# Fitting an antibody to a greasy patch with a charged rim

How can one binder cover exposed hydrophobic side chains while satisfying the charged loops beside them? Burying a greasy surface is favorable, but a charge stripped of water needs a new partner. This site, on a DNA-binding response regulator from an unclassified Alcanivorax, poses both problems to an antibody Fv.

Target sequence, possibly a single domain: MRCALERVRPEEPQWESVGKLVLCDHSMAAFYQETDLGLTNTEFRLLQVLLEHRGAVLSKPFLYQAVLHRGCGRHDRSLDLHISHVRRKLRDAGAAESAVRTVWGQGYPLITDNL

Starting heavy and light chains: VH: QVQLQQSGADLVRPGASVKLSCTASGFKYNYLYIHWVKQRPEQGLEWIGRIDLSSGEAKYAPKFQDKATLTADTSSNTAYLQLSSLTSEDTAVYYCGRLAPEPSWGQGTTLTVSS VL: DIVMTQSQKLMSTSVGDRVSITCKASQIVGRNVAWYQQKPGQSPKPLIYLAKNRDTGVPDRFTGSGSGTDFTLTINNVQSDDLADYFCLQSQQLPVTFGAGTKLELK

Structure prediction before any mutation:
Amino acid sequence: MRCALERVRPEEPQWESVGKLVLCDHSMAAFYQETDLGLTNTEFRLLQVLLEHRGAVLSKPFLYQAVLHRGCGRHDRSLDLHISHVRRKLRDAGAAESAVRTVWGQGYPLITDNL
Amino acid sequence: QVQLQQSGADLVRPGASVKLSCTASGFKYNYLYIHWVKQRPEQGLEWIGRIDLSSGEAKYAPKFQDKATLTADTSSNTAYLQLSSLTSEDTAVYYCGRLAPEPSWGQGTTLTVSS
Amino acid sequence: DIVMTQSQKLMSTSVGDRVSITCKASQIVGRNVAWYQQKPGQSPKPLIYLAKNRDTGVPDRFTGSGSGTDFTLTINNVQSDDLADYFCLQSQQLPVTFGAGTKLELK
Repeated sequence: MRCALERVRPEEPQWESVGKLVLCDHSMAAFYQETDLGLTNTEFRLLQVLLEHRGAVLSKPFLYQAVLHRGCGRHDRSLDLHISHVRRKLRDAGAAESAVRTVWGQGYPLITDNL
Repeated sequence: QVQLQQSGADLVRPGASVKLSCTASGFKYNYLYIHWVKQRPEQGLEWIGRIDLSSGEAKYAPKFQDKATLTADTSSNTAYLQLSSLTSEDTAVYYCGRLAPEPSWGQGTTLTVSS
Repeated sequence: DIVMTQSQKLMSTSVGDRVSITCKASQIVGRNVAWYQQKPGQSPKPLIYLAKNRDTGVPDRFTGSGSGTDFTLTINNVQSDDLADYFCLQSQQLPVTFGAGTKLELK
């Protein structure tokens, strides 16, 4: 018996948005207004995780697991580099303020007030 | 899904002006650019310009800067294309559209300029 | 202005064939290319965005490829419903510019 399959809805693209920022999961593309941010796959997933928890300060250990699928090594700066790249690409697309903040000693939130 | 409803076909005399409308609905974002495009069989598709429905800011192709005026009514989510000093060269189908994300196009408005 | 060139204006094909429609930009447009389908009396229907991503509801027999200046729309297993005009556009810089189109007709 497969009752749920008999009424399967058509696949729709997954769009997540806040303000002028739009993320398309199908294409792994993010736009600010009509401007493609040009994110790498890792940067897209980082922004996606931040958007899913908007306003919450996400710790480095959490983000390493959620985005990079590994723990944070000693002297590991990969997450910080991805954060820096996402910030730059957001700014270059016209987000006038850095929406990705640093909360020292705690982690990174996406602040959506000016998006 | 963004839906774009355009005004009906129009028949006008040379030298007159006309104002075409495009009403947007069903969008999920705080912004919407509306693009305007002219289509003639021999000339293909030509971009006229775009307008930001939220701010009213418009940009034009150089060819159309003296022919077209783009305006918007943000309270009704309607964009307008005004064409002035009409000639037979302005006889065409005019489309309004959204290019990204989630491309969508209106049904087109046929304008006929005839004496 | 960036010129988008579709070198073939008319292509004849048969149901079940594989067809490739090309589009060349006069300067680098990265991946900011879209493909549209248009039938007589209808508005343009989106097929591909960002050079290779299918729009909602587009069958997977439609594929886009390319980057930079050279782009291709490939239709596998052509159906009679695919007989239409196909054109590319670039949105890398204003003004947005369009290819002249390629008409696909049944042989």

The target's Trp15, Val22 and Phe31 lie on strands, and its Lys20, Ser27, Gln33, Glu34 and Asp36 in loops. Numbering runs sequentially along each chain, without an antibody scheme. Every structure and outcome here is a computed prediction, and none has been measured in the laboratory.

Each candidate is made from, and compared with, the baseline: the best design so far.

## The strand face and its rim

Q: What follows from heavy-chain p.Tyr31Glu/p.Tyr33Lys/p.Pro101Ser with light-chain p.Asn53Thr? The tyrosines cover target Lys20, Gln33 and Glu34, the proline rests on target Trp15, Val22 and Phe31, and the asparagine grazes target Ser27.

A: The candidate ranks far worse, with no reliable pose. Removing three rings probably costs too much packing, though no single replacement can be blamed.

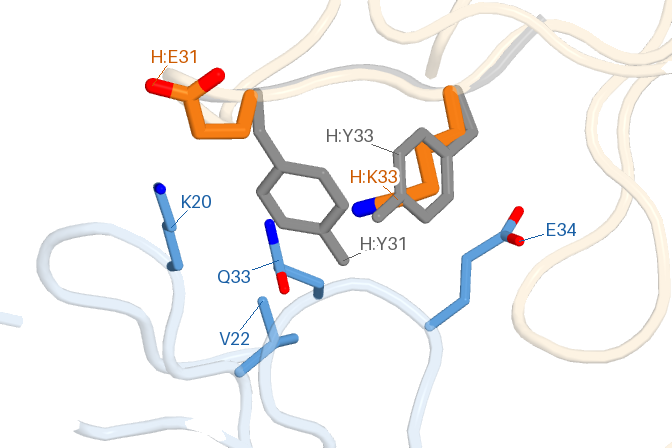
Heavy-chain p.Tyr31Glu/p.Tyr33Lys, overlaid on the earlier pose near target Lys20, Gln33 and Glu34, with old side chains gray, new ones orange and target residues blue. Only one of the repeated predictions is pictured each time, with dashes for its possible hydrogen bonds; a bond that most other predictions lack is treated as absent in the text.

Q: How does heavy-chain p.Pro101Lys fare with light-chain p.Thr56Ser? The proline occupies the hydrophobic patch from CDR-H3, while the threonine brushes target Glu11.

A: Far worse, and the complex is again uncertain. The charged lysine is the likelier culprit, since the threonine contributes little contact.

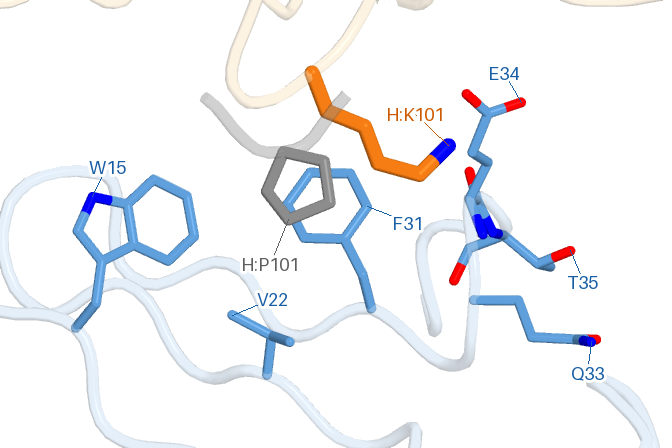
Heavy-chain p.Pro101Lys, overlaid on the earlier pose near target Trp15, Val22 and Phe31.

Q: What about heavy-chain p.His35Phe/p.Leu99Ile with light-chain p.Arg31Lys/p.Tyr49Lys? The histidine hydrogen-bonds to target Glu34, which the leucine skims. The arginine forms a salt bridge with target Asp36, and the tyrosine lies against target Ser27.

A: This ranks far worse and yields no dependable pose. Phenylalanine cannot replace the histidine's hydrogen bond, one of several possible costs.

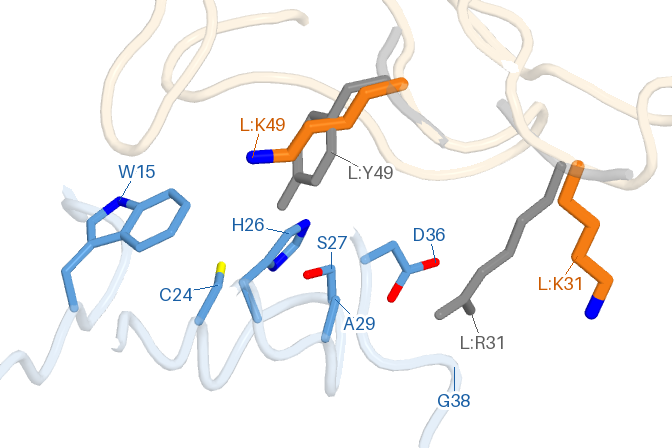
Light-chain p.Arg31Lys/p.Tyr49Lys, overlaid on the earlier pose near target Trp15, Ser27 and Asp36.

Q: Where do heavy-chain p.Tyr29Val/p.Tyr33Phe and light-chain p.Asn32Tyr/p.Leu50Trp lead? The tyrosines contact target Val22, Gln33 and Glu34. The asparagine grazes target Asp36, and the leucine meets both Asp36 and Phe31 of the target.

A: To a worse rank, without a trustworthy pose. Two larger rings may crowd the Asp36 edge, but no contacts are available to confirm it.

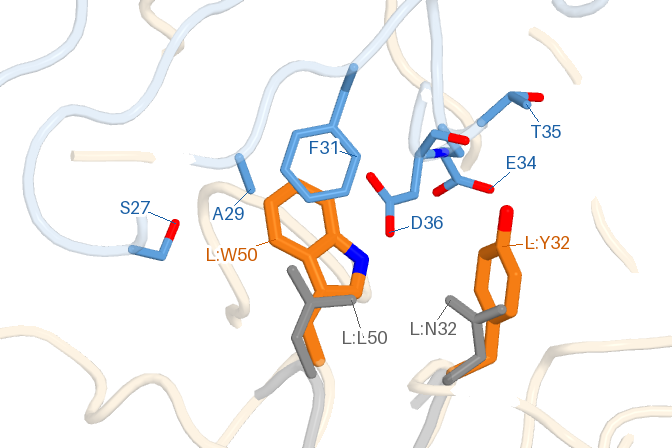
Light-chain p.Asn32Tyr/p.Leu50Trp, overlaid on the earlier pose near target Phe31 and Asp36.

Q: What does heavy-chain p.Pro101Lys do alone, replacing the ring that touches target Trp15, Val22 and Phe31?

A: It ranks far worse, and the model cannot place the binder with confidence. This replacement is enough to do the damage. Lysine presumably brings an unpaired charge to a greasy surface while relaxing a loop that proline stiffens.

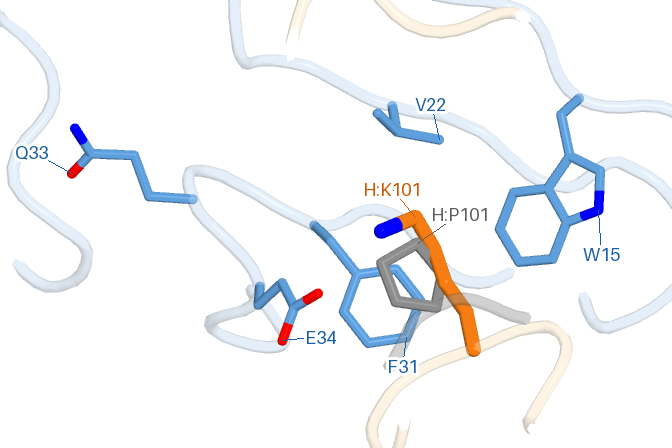
Heavy-chain p.Pro101Lys beside target Trp15, Val22 and Phe31.

Q: Consider heavy-chain p.Pro101Val with light-chain p.Arg31Met. What happens when both the proline on that patch and the arginine paired with target Asp36 give way to hydrophobic residues?

A: The candidate ranks worse, its pose unresolved. Methionine cannot form the salt bridge and valine lacks proline's backbone constraint, so either could matter.

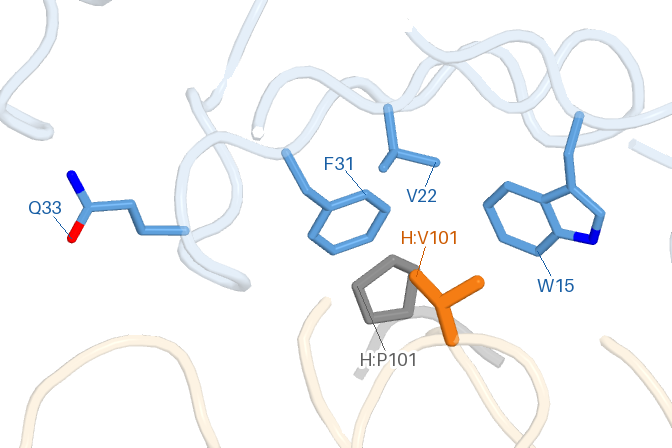
Heavy-chain p.Pro101Val beside target Trp15, Val22 and Phe31.

## The Ser27 edge and neighboring contacts

Q: In CDR-L2, light-chain Asn53 only just reaches target Ser27. What does p.Asn53Phe bring?

A: A better rank, making this the new baseline. The phenylalanine lies against target Ser27, and light-chain Tyr49 gains contact with target Trp15. The added ring plausibly fills out this edge and helps seat its neighbor.

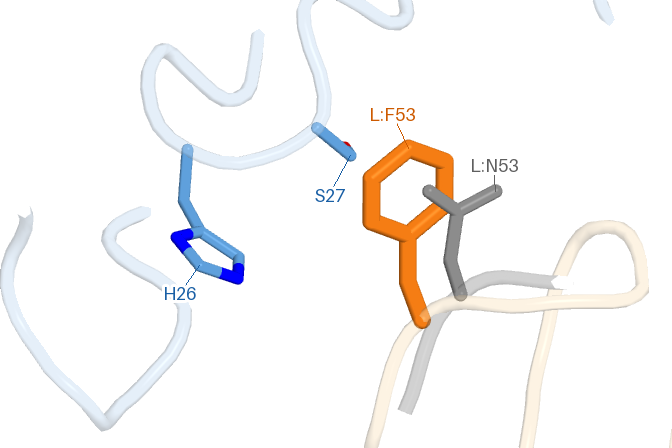
Light-chain p.Asn53Phe beside target His26 and Ser27.

Q: How does heavy-chain p.Leu99Tyr with light-chain p.Tyr49Ile/p.Phe53Lys/p.Thr56His compare? The leucine skims target Glu34 and the threonine target Glu12 and Pro13. Both aromatic residues meet target Ser27, the tyrosine also hydrogen-bonding to it and touching target Trp15.

A: It ranks worse. In a shifted pose, the histidine reaches target His26, but the isoleucine has no lasting contact and the lysine only grazes Ser27. Heavy-chain Glu102 also stops packing against target Trp15. The new contact apparently cannot offset these losses.

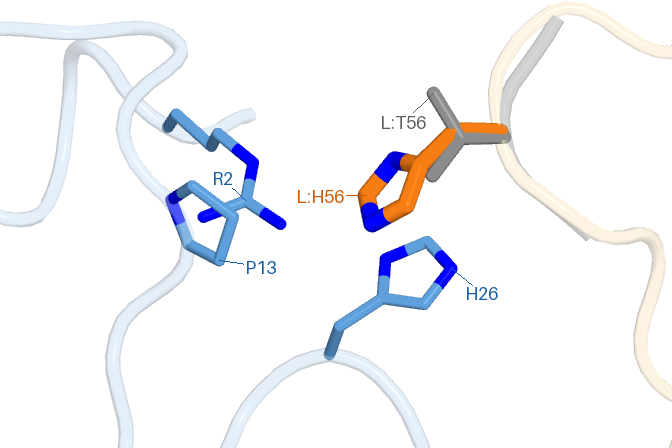
Light-chain p.Thr56His near target Arg2, Pro13 and His26, with the old binder overlaid on the new pose.

Q: Heavy-chain Ala100 sits on target Phe31, and light-chain Asn32 brushes target Asp36. What comes of heavy-chain p.Ala100Val with light-chain p.Asn32Tyr?

A: The pair ranks far worse. Valine adds contact with target Glu34, and tyrosine presses on Asp36, which light-chain Leu50 no longer touches. Covering carboxylates without giving them new polar partners may be the cost.

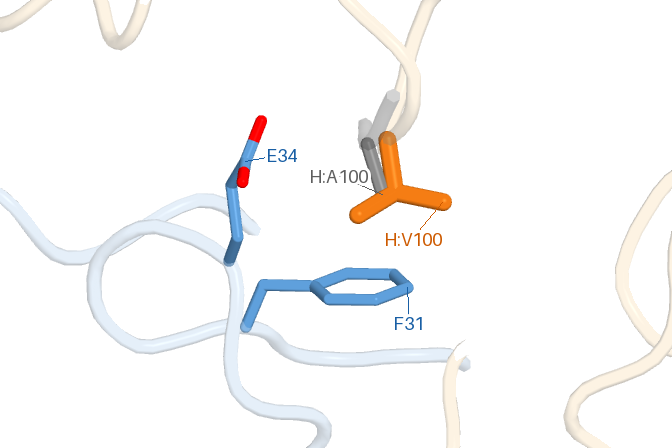
Heavy-chain p.Ala100Val beside target Phe31 and Glu34.

Q: What of heavy-chain p.Pro101Glu with light-chain p.Leu50Thr? The proline covers the hydrophobic patch, and the leucine spans target Phe31 and Asp36.

A: Far worse, with a different pose altogether. The glutamate hydrogen-bonds to target Thr112, close to the like charge of target Asp113, while the threonine grazes target Glu52 and Arg54. Two polar replacements seem to leave too little to hold the original patch.

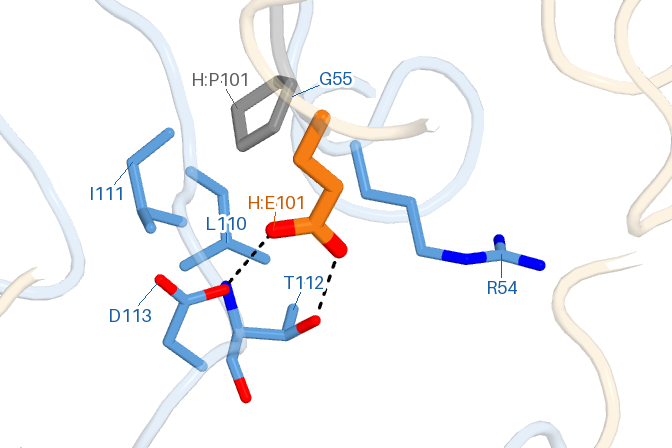
Heavy-chain p.Pro101Glu near target Arg54, Thr112 and Asp113, with the old binder overlaid on the new pose.

## CDR-H1 and CDR-L2 on either flank

Q: What is the effect of heavy-chain p.Asn30Glu/p.Tyr31Gly? The asparagine touches target Gly19. The tyrosine lies on target Lys20 and Gln33 and hydrogen-bonds to the latter's backbone.

A: The rank is about the same, so the baseline stays. Both new residues make backbone hydrogen bonds, glutamate to Gly19 and glycine to Gln33. Heavy-chain Asp52 and Glu102 gain bonds to target Gln33 and Trp15, respectively. These may compensate for the missing ring.

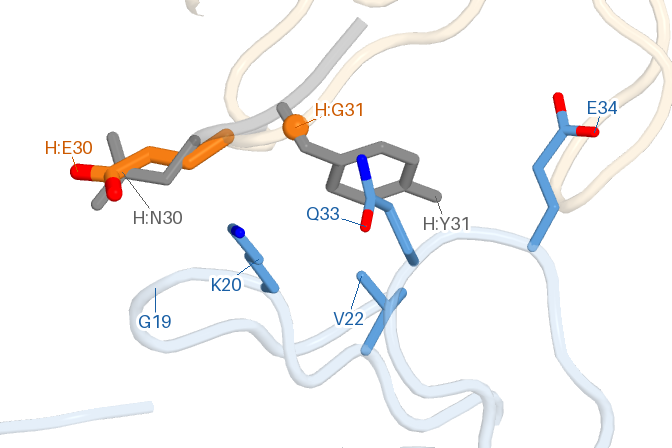
Heavy-chain p.Asn30Glu/p.Tyr31Gly beside target Gly19, Lys20 and Gln33.

Q: Light-chain Leu50 contacts target Phe31 and Asp36, while light-chain Arg54 skims target Pro13. How does p.Leu50Phe/p.Arg54Ser turn out?

A: It ranks far worse. The phenylalanine keeps the leucine's partners and the serine makes no stable contact. The pose shifts, however, parting heavy-chain Ala100 from target Phe31 and heavy-chain Pro101 from target Val22. The larger ring may wedge CDR-H3 away.

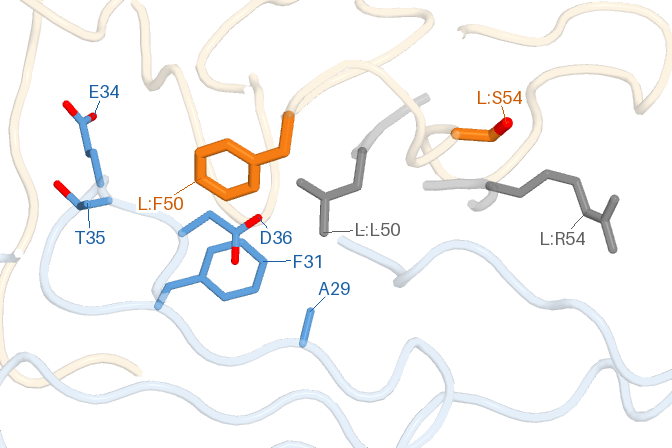
Light-chain p.Leu50Phe/p.Arg54Ser near target Phe31, Glu34 and Asp36.

Q: And heavy-chain p.Tyr31Phe with light-chain p.Leu94Phe? The tyrosine meets target Lys20 and Gln33, with a hydrogen bond to the Gln33 backbone. The leucine has no regular target contact.

A: This ranks better and becomes the baseline, keeping both replacements. Heavy-chain Phe31 loses the hydrogen bond but adds target Val22 to its packing partners. Light-chain Phe94 stays clear of the target. Extra hydrophobic coverage is a plausible reason, though neither change is tested alone.

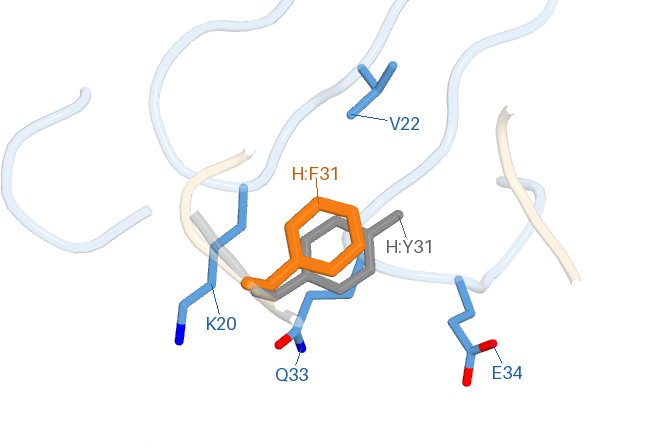
Heavy-chain p.Tyr31Phe beside target Lys20, Val22 and Gln33.

## Around Trp15 and Glu34

Q: Light-chain Tyr49, a framework residue, contacts target Trp15 and Ser27 and hydrogen-bonds to the serine. What does p.Tyr49Leu do?

A: It ranks worse. Leucine maintains no contact with the target, suggesting that this position needs an aromatic ring's reach and flat face.

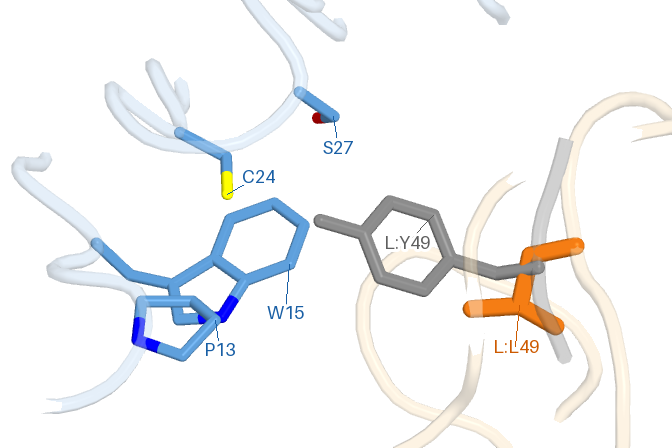
Light-chain p.Tyr49Leu near target Trp15 and Ser27.

Q: How do heavy-chain p.Tyr29Asp/p.Leu99Phe/p.Pro101Ser and light-chain p.Thr56Lys fare? The tyrosine rests on target Ser17 and Val22, and the proline on the hydrophobic patch. The leucine grazes target Glu34, and the threonine target Glu12 and Pro13.

A: Together they rank worse. The pose moves, the aspartate hydrogen-bonds to Ser17, and heavy-chain Asp52 pairs with target Lys20. The serine keeps only target Trp15, and heavy-chain Ala100 leaves target Phe31. Polar gains apparently do not repay the lost packing.

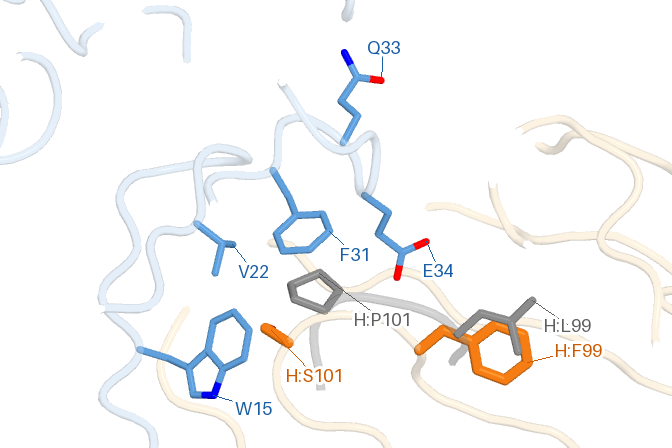
Heavy-chain p.Leu99Phe/p.Pro101Ser near target Trp15, Val22, Phe31 and Glu34.

Q: What results from heavy-chain p.Arg50Leu/p.Ala100Leu with light-chain p.Tyr49Phe/p.Asp55Ser? The arginine forms a salt bridge with target Glu34, and the alanine touches target Phe31. The tyrosine spans target Trp15 and Ser27, and the aspartate brushes target Pro13.

A: A far worse rank. The binder shifts, and of the new residues only heavy-chain Leu100 holds a contact, against Glu34. That carboxylate loses its positive partner and gains a greasy neighbor, probably a costly exchange.

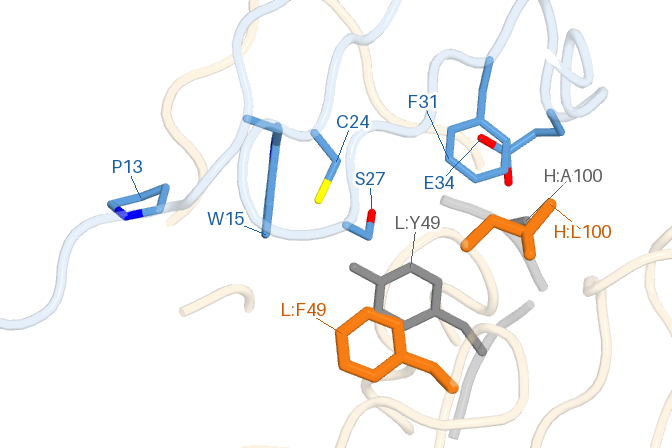
Heavy-chain p.Ala100Leu and light-chain p.Tyr49Phe near target Trp15, Ser27, Phe31 and Glu34.

Q: What happens with heavy-chain p.Arg50Asn/p.Pro101Val, replacing the arginine paired with target Glu34 and the proline on target Trp15, Val22 and Phe31?

A: The candidate ranks worse. Valine retains the proline's partners and adds Glu34, but asparagine hardly reaches that glutamate. Heavy-chain Ala100 also loses target Phe31. The missing salt bridge is a likely cost, and an altered loop may be another.

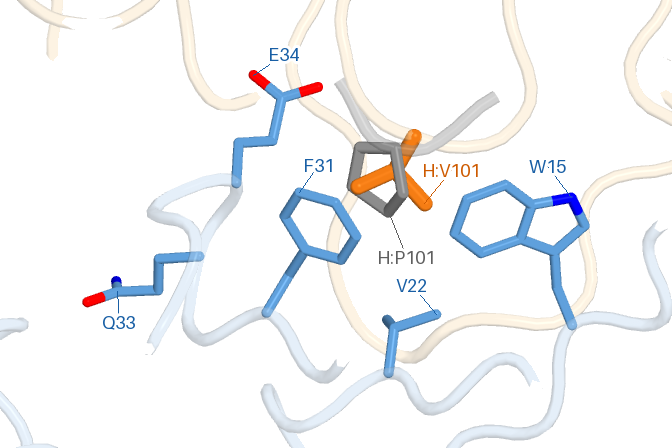
Heavy-chain p.Pro101Val beside target Trp15, Val22, Phe31 and Glu34.

Q: Where does heavy-chain p.Ala100Gln with light-chain p.Gly30Lys/p.Tyr49Phe/p.Phe53Asn land? The alanine touches target Phe31, and the glycine has no steady partner. Both aromatic residues meet target Ser27, the tyrosine also hydrogen-bonding to it and touching target Trp15.

A: It ranks better and takes over as the baseline. Glutamine packs against target Phe31 and Glu34 and hydrogen-bonds to the Glu34 backbone, which valine and leucine side chains cannot do. Light-chain Phe49 keeps both packing partners, the restored asparagine rests on Ser27, and the lysine remains uninvolved. The glutamine offers a plausible explanation, but the credit cannot be separated.

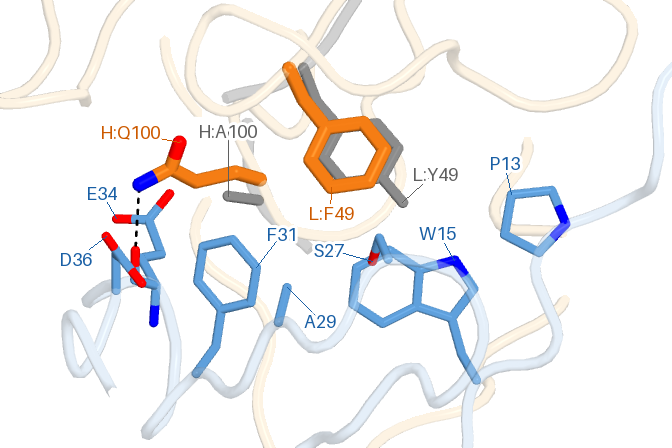
Heavy-chain p.Ala100Gln and light-chain p.Tyr49Phe near target Trp15, Ser27, Phe31 and Glu34.

## What this target asks of a binder

That last candidate is the best overall, ranking far better than the start with a confidently predicted interface. It carries heavy-chain p.Tyr31Phe/p.Ala100Gln and light-chain p.Gly30Lys/p.Tyr49Phe/p.Leu94Phe.

Final sequences: VH: QVQLQQSGADLVRPGASVKLSCTASGFKYNFLYIHWVKQRPEQGLEWIGRIDLSSGEAKYAPKFQDKATLTADTSSNTAYLQLSSLTSEDTAVYYCGRLQPEPSWGQGTTLTVSS VL: DIVMTQSQKLMSTSVGDRVSITCKASQIVKRNVAWYQQKPGQSPKPLIFLAKNRDTGVPDRFTGSGSGTDFTLTINNVQSDDLADYFCLQSQQFPVTFGAGTKLELK

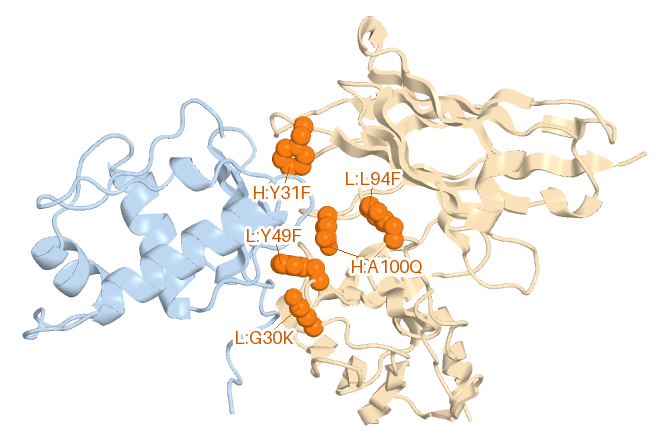
The final complex, with the target pale blue, the binder pale orange and side chains that differ from the start as orange spheres.

The predictions favor a compact, uncharged center. Heavy-chain Pro101 covers target Trp15, Val22 and Phe31, and every candidate replacing it ranks worse. Heavy-chain Tyr29 and Phe31 extend the cover over target Val22. Light-chain position 49 suits an aromatic ring against target Trp15 and Ser27, and light-chain position 50 a moderately sized leucine. At light-chain position 53, phenylalanine helps on its own, yet the best design manages with asparagine.

At the rim, they favor polar partners: heavy-chain His35, Arg50 and Gln100 for target Glu34, heavy-chain Tyr33 for target Gln33, and light-chain Arg31 for target Asp36. Most of that evidence comes from combined replacements.

The predictions argue against charge at heavy-chain position 101 and aliphatic side chains at light-chain position 49. More tentatively, they discourage bulky rings at light-chain positions 32 and 50, lost salt bridges, and greasy additions beside target Glu34.